The starting design was a nanobody (VHH) that sat against a helix and the neighbouring loops of its target, an SgcJ/EcaC family oxidoreductase from Pseudomonadota. All structures and binding effects described here were inferred by computation, and none was measured.

Target sequence: MSQDPVQVVMQMIKAWDDRDGDKIADLFTEDGVLHSMMIDPIKGRENIRPRMKFLVDNASYMKIEPRNIAVKGNTVFLERTDNFTFKGHSGKVPVVGVLEIRDGKVAEWREYYDRKELLEAMGVGEDF

Starting nanobody: QVQLQESGGGLVQAGGSLRLSCAASGTTSIIFLMGWYRQAPGKERELVAGIFDNGGTKYADSVKSRFTISRDNAKNTVYLQMNSLKPEDTAVYYCAADQLFRSGPAYWGQGTQVTVSS

Residues are numbered sequentially along each chain, without an antibody numbering scheme. The binder's F32 in CDR1 rested on the target helix at P50, R51 and F54, while F52 and D53 in CDR2 lay against target P50 and F54, respectively. In CDR3, D98 formed a salt bridge with target R51, and R102 formed one with target D40. Binder L100 and F101 covered a hydrophobic surface made of target I39, F54, L55 and F128.

## S29E+R102Q

With S29E+R102Q, computed binding went down relative to the starting design, which remained the baseline, meaning the best design so far. Binder S29 had only grazed target V124, G125 and F128, whereas R102 had paired with target D40 and made a backbone hydrogen bond to R51. The variant could not be placed reliably, and the cost could not be assigned to either mutation.

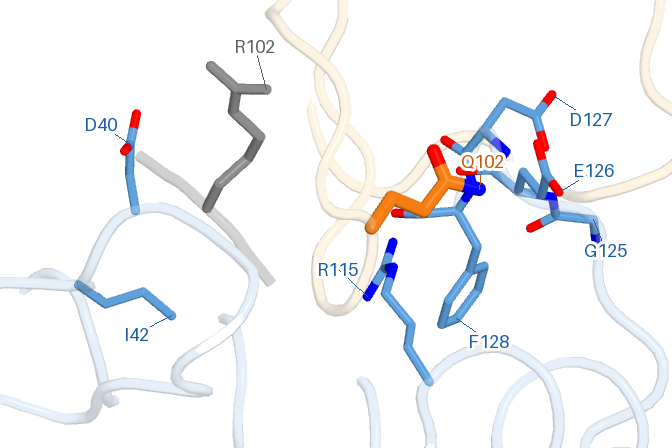
R102Q laid onto the starting pose, with the old side chain gray, the new one orange and target residues, including D40, I42 and R115, blue. In every panel, a dashed line is a polar contact in that particular model; the text goes by what most predictions agree on, which may be fewer bonds.

## I30T+L33A+D53W

The design carrying I30T+L33A+D53W came out far ahead in the prediction and became the baseline. Where binder D53 had touched target F54, W53 spread across target K53, F54 and D57, plausibly because a broad indole covers more of a helix face than a short carboxylate. Binder T30 settled against target V124, replacing the faint contacts of I30 with F54 and K87, and position 33 had no stable target contact before or after.

Elsewhere, binder S29 gained a backbone hydrogen bond to target K87 and F101 reached target M122, while Q99 and L100 left target D127 and F54, respectively. This comparison did not separate the three mutations.

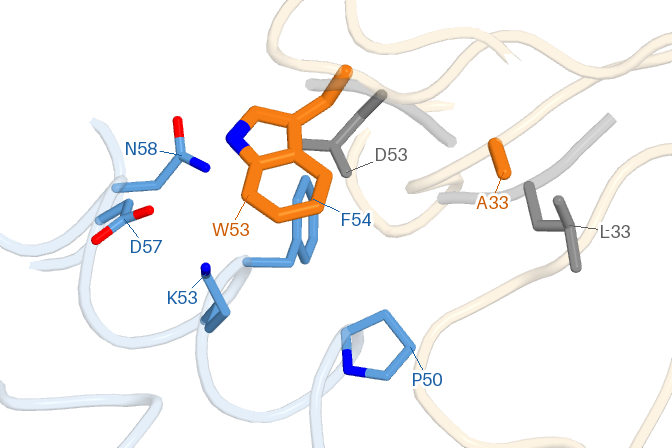
D53W and L33A, with target P50, K53, F54, D57 and N58.

## T30I+F101L

The modelled interaction got much weaker with T30I+F101L, and both mutations were dropped. In the baseline, binder T30 lay on target V124 and F101 nestled among target I39, L118 and M122. Leucine may have been too small to fill that hydrophobic site, but no dependable pose emerged, and restoring I30 may also have mattered.

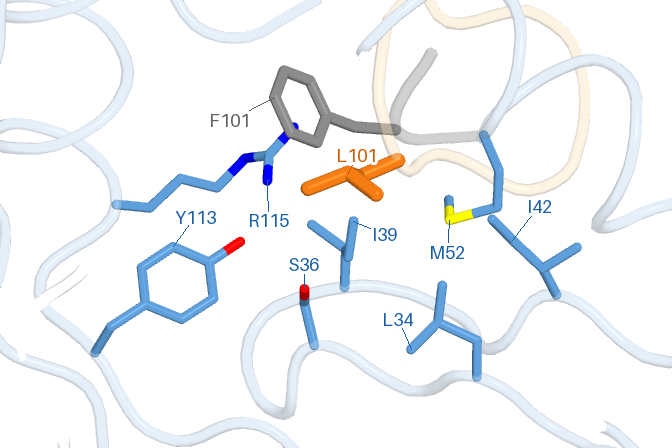
F101L, with target residues including I39, I42, M52 and Y113.

## Q99D+R102Q

Computed binding went up with Q99D+R102Q, and the pair was carried forward. In the preceding baseline, binder R102 no longer bridged to target D40 and sat near the similarly positive target R115. Glutamine kept the backbone hydrogen bond to target R51 while presumably relieving that repulsion. Binder D99, like Q99, only brushed R51, although its negative charge may have suited the neighbourhood. Either mutation could have supplied the gain.

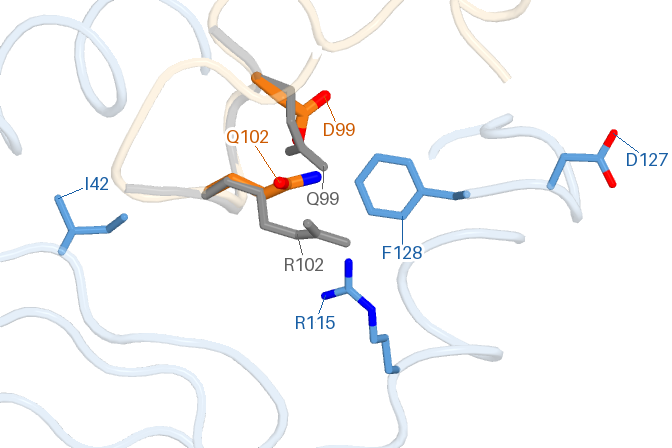
R102Q and Q99D, with target I42, R115, D127 and F128.

## W53D

The reversion W53D came out behind in the prediction, so tryptophan stayed. Binder W53 had covered target P50, K53, F54 and D57. Of these, aspartate retained only F54, adding a hydrogen bond to target N58, while binder L100 regained contact with F54. These additions apparently did not repay the lost coverage, which suggested that D53W had contributed to the earlier gain.

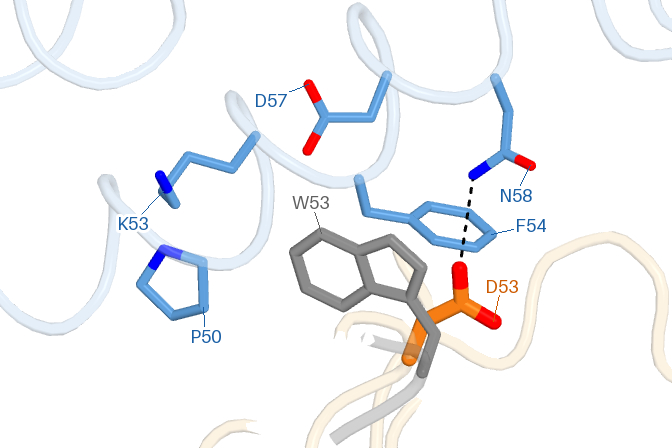
W53D beside target P50, K53, F54, D57 and N58.

## T30F

T30F sent computed binding sharply down and was not kept. Binder T30 had by now only skimmed target F54 and V124, whereas phenylalanine pressed against target F86, M122, G123 and V124. Binder L100, F101 and S103 also picked up contacts, but F101 lost target I39 and L118. A bulky group at the edge may therefore have drawn F101 out of a more valuable position.

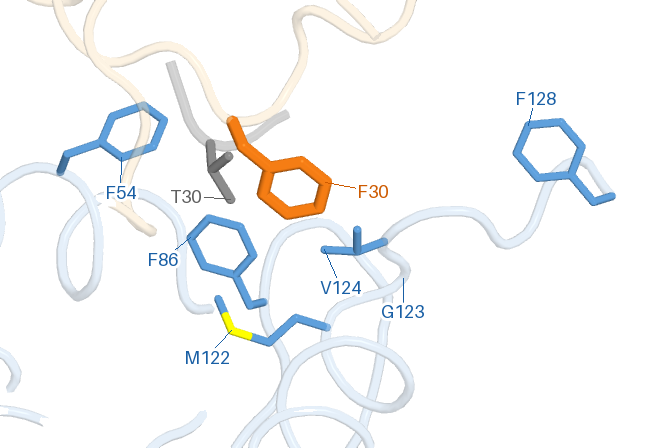
T30F among target residues including F54, F86, M122 and V124.

## W53H+L100D

W53H+L100D fell far behind the baseline in the prediction and was set aside. Binder W53 had lain along the target helix, and L100 against target R51 and L55. The variant had no trustworthy pose to compare. A smaller ring at 53 and a charge beside hydrophobic L55 were both plausible liabilities, since burying a carboxylate means stripping away its water.

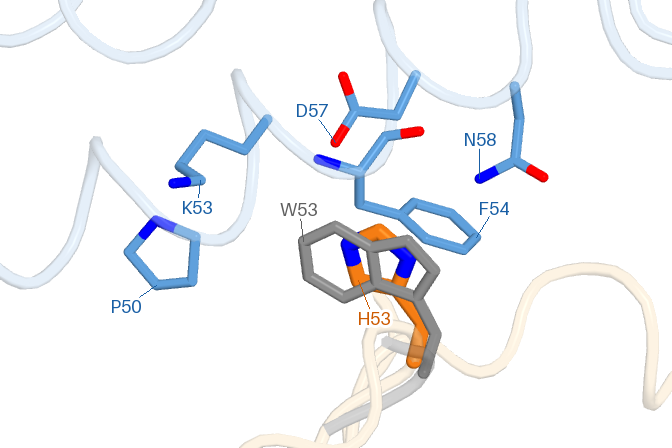
W53H laid onto the baseline pose, with target P50, K53, F54, D57 and N58.

## L100F

L100F made the modelled interaction much weaker, and leucine was retained. Binder F100 preserved the backbone hydrogen bond to target R51 and the packing against R51 and L55, and it also reached target M52 and F54. The contacts did not explain the loss, though the rigid ring may have fitted the space less comfortably than leucine.

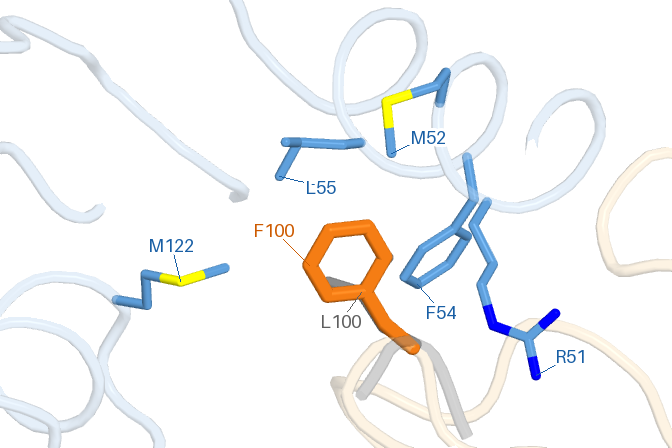
L100F with target R51, M52, F54, L55 and M122.

## S103P

With S103P the modelled interaction got stronger, giving a new baseline. Binder S103 had made only glancing contact with target D40, P41, I42 and R51. Proline sat against D40 and I42, and binder D99 gained a backbone hydrogen bond to target R51. The proline ring offers nonpolar surface and restricts the backbone, so it may have both met the target loop and steadied CDR3.

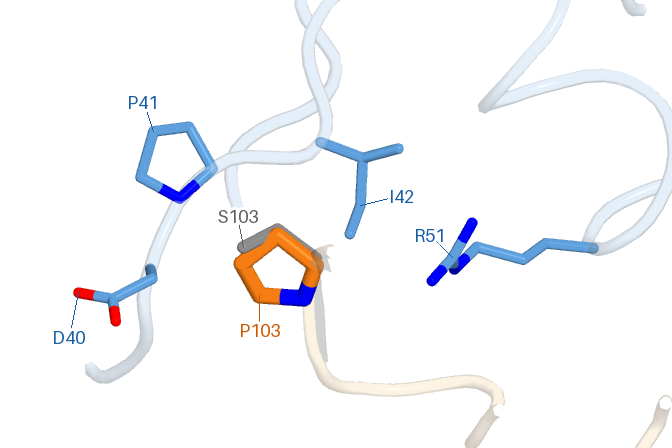
S103P beside target D40, P41, I42 and R51.

## W53Y

Computed binding was essentially unchanged by W53Y, and the baseline kept tryptophan. Binder Y53 gave up target P50 but still lay across target K53, F54 and D57, adding hydrogen bonds to D57 and to the backbone of K53 and F54. Those polar contacts may have offset the smaller ring.

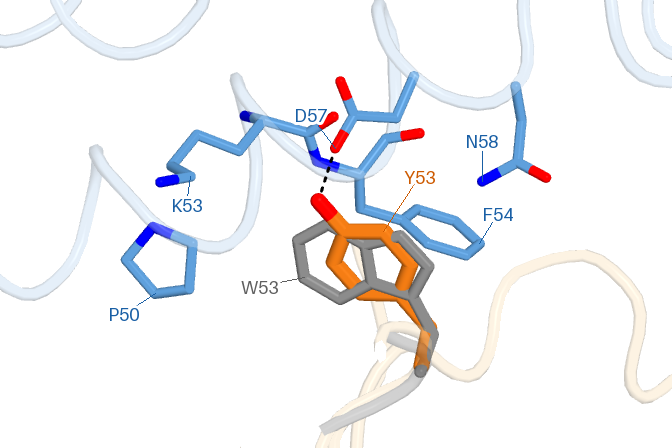
W53Y with target P50, K53, F54, D57 and N58.

## F32W+F101E

The combination F32W+F101E came out far behind in the prediction and was discarded. Binder F32 had fitted against target P50, R51 and F54, and F101 against target I39, L118, L119 and M122. No convincing placement was found for the variant. Glutamate seemed ill suited to that nonpolar patch, and tryptophan may have crowded the helix, but their effects were not separated.

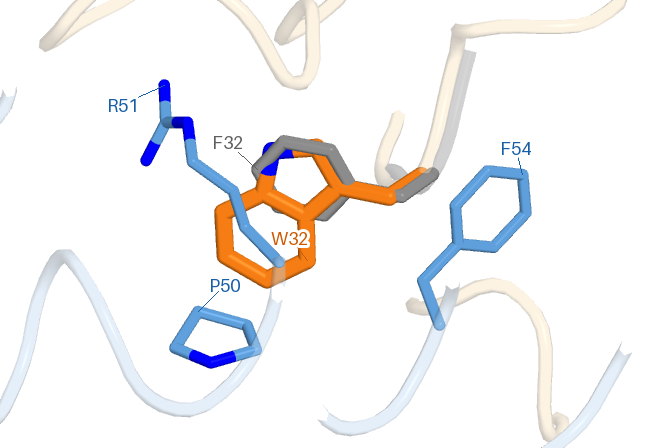
F32W superimposed on the baseline pose, with target P50, R51 and F54.

## I31M

Computed binding dropped steeply with I31M, so isoleucine stayed. Binder I31 had scarcely touched target F54, and the variant's pose was uncertain, leaving no explanation in the contacts. One possibility is that the branched isoleucine helped shape CDR1 and position the adjacent F32.

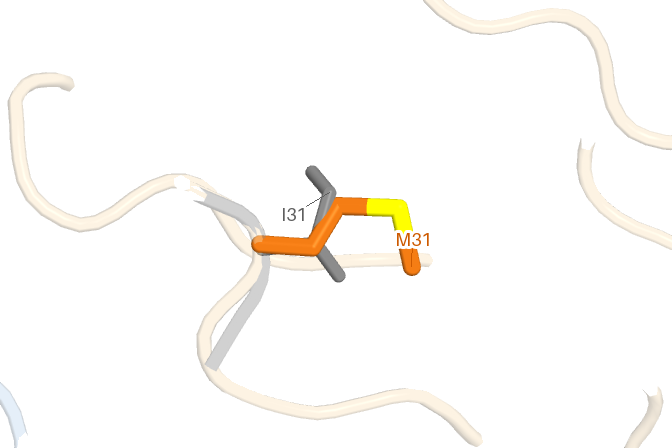
I31M laid onto the baseline pose, with no target residue near enough to be drawn.

## F32D

The modelled interaction became far weaker with F32D, which was rejected. The ring of binder F32 had rested on target P50, R51 and F54, and the aspartate variant could not be positioned with confidence. Although target R51 is positive, this spot appeared to need nonpolar surface more than an opposite charge.

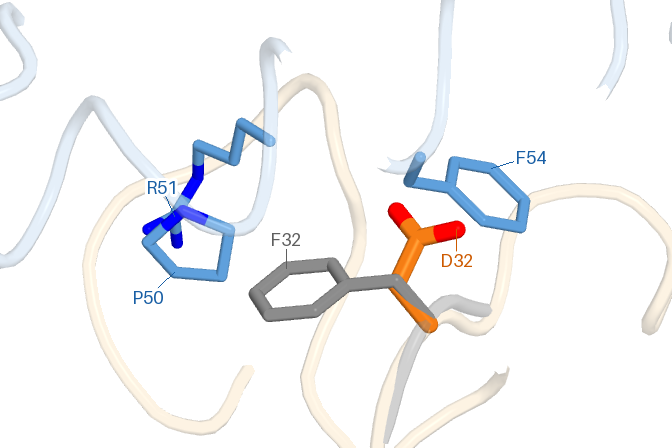
F32D overlaid on the baseline pose beside target P50, R51 and F54.

## W53T+F101Q

W53T+F101Q took computed binding far down, leaving the baseline in place. The mutations removed both the binder ring that covered target P50, K53, F54 and D57 and the one that met target I39, L118, L119 and M122. No reliable pose resulted. Smaller polar side chains probably could not replace that packing, though the share of each was unknown.

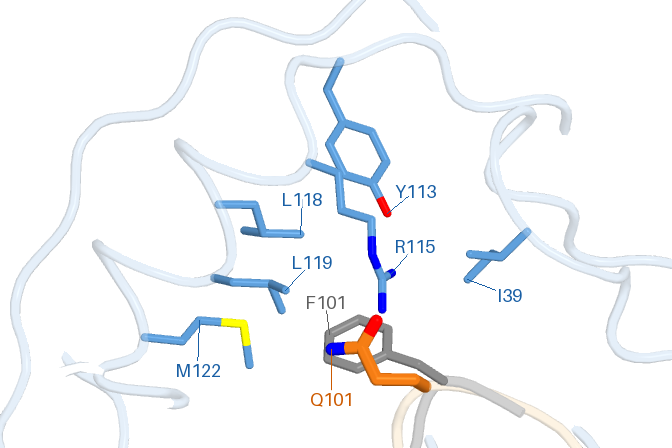
F101Q laid onto the baseline pose, with target I39, Y113, R115, L118, L119 and M122.

## T27Y+T30I+G104D

In the prediction, T27Y+T30I+G104D finished far behind and was not adopted. Binder Y27 and I30 turned light touches into packing against target G125 and V124, respectively, while D104 lacked the faint contact G104 had made with target R51. The nanobody shifted, separating its F52 from target P50 and its W53 from target D57, and breaking the backbone hydrogen bond from D99 to target R51. As with T30F, gains at the rim seemed to come at the centre's expense.

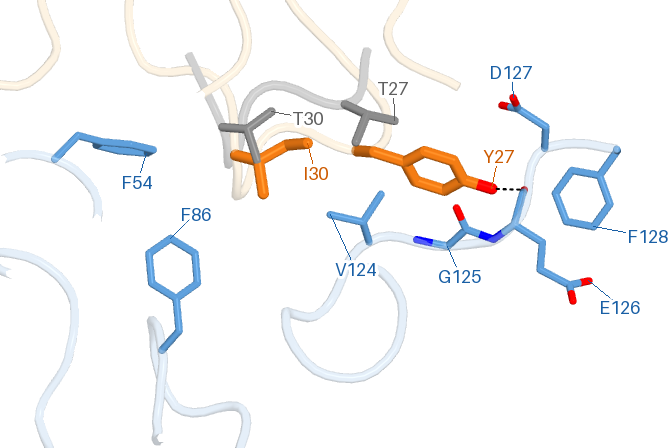
T27Y and T30I, with target residues including F54, F86, V124 and G125.

## D99V

D99V left the modelled interaction much weaker, so aspartate was kept. Binder D99 had made a backbone hydrogen bond to target R51, which valine merely grazed. The pose moved, and binder F101 lost target I39. Because the missing bond involved the main chain, the side chain's role was probably indirect, through loop shape or attraction to the nearby arginine.

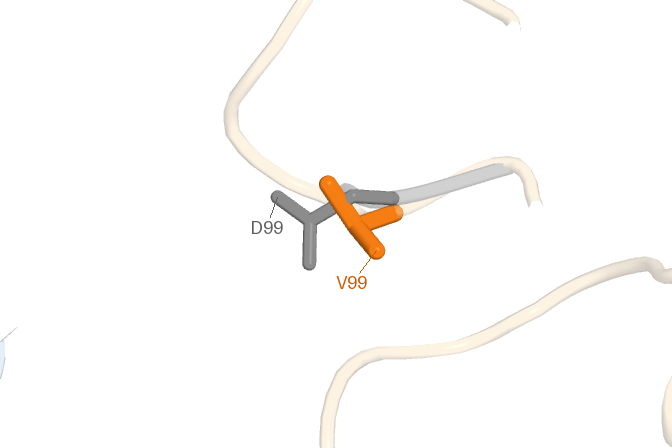
D99V, with no target residue close enough to appear.

## T30S+F32Y+W53T

Computed binding went down greatly with T30S+F32Y+W53T, and none of these mutations was retained. Binder T30 had been marginal to the interface, while F32 and W53 had shared target P50 and F54. The variant gave no credible pose. Losing the indole was a likely cost, but the hydroxyl added at 32 and the methyl removed at 30 could not be judged individually.

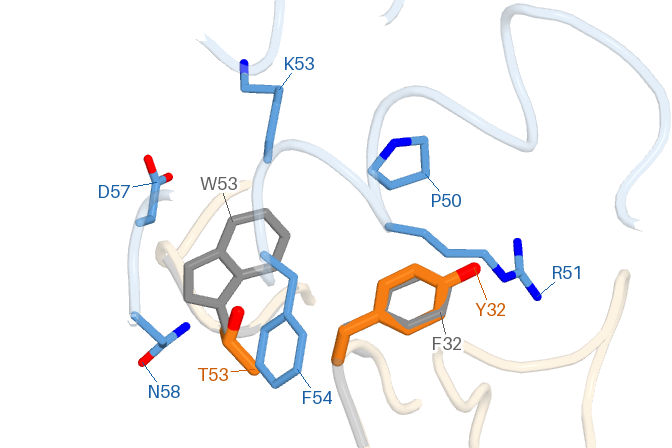
F32Y and W53T laid onto the baseline pose, with target P50, R51, K53, F54, D57 and N58.

## S29D+W53T

S29D+W53T also came out far behind in the prediction and was dropped. Binder D29 kept the backbone hydrogen bond that serine had made to target K87, but T53 offered only a slight touch on target F54 where tryptophan had spanned the helix face. The contacts pointed to position 53, without excluding a penalty from the new charge at 29.

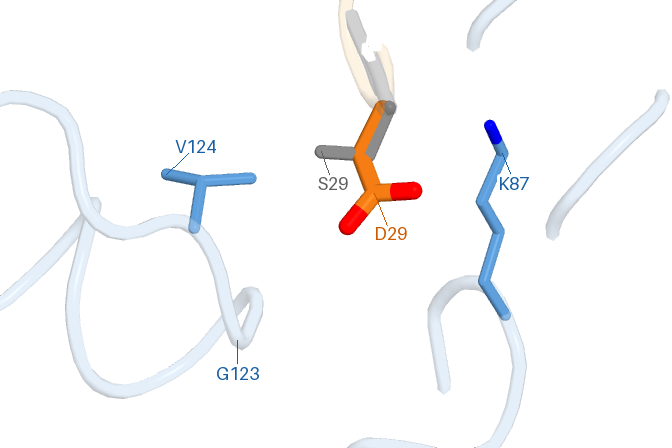
S29D with target K87, G123 and V124.

## The resulting design and what the target favors

The best design overall carried I30T+L33A+D53W+Q99D+R102Q+S103P, and its modelled interaction was far stronger than that of the start, with a confidently predicted interface.

Final nanobody: QVQLQESGGGLVQAGGSLRLSCAASGTTSTIFAMGWYRQAPGKERELVAGIFWNGGTKYADSVKSRFTISRDNAKNTVYLQMNSLKPEDTAVYYCAADDLFQPGPAYWGQGTQVTVSS

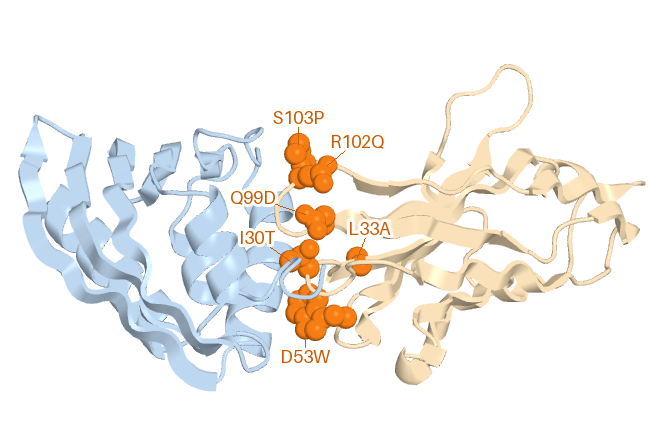
The whole final complex, with the target pale blue, the binder pale orange and the side chains that differ from the start as orange spheres.

The predictions favored aromatic cover for the target helix around P50 and F54: phenylalanine at binder position 32 and tryptophan or tyrosine at 53, alongside the unvaried F52. They preferred leucine to phenylalanine at binder 100, against target L55. Binder F101 occupied the patch formed by target I39, L118, L119 and M122, and every design replacing it fell far behind, although each also carried another mutation.

Around target R51, the favored CDR3 made backbone hydrogen bonds through D99, L100 and Q102, with P103 against target D40 and I42. In CDR1, the predictions favored keeping a small T30 and the branched I31, while the backbone of S29 reached target K87. They argued against small polar or charged replacements for the binder's hydrophobic anchors, valine at 99, and bulk near target V124 that added peripheral contacts while disturbing the central ones.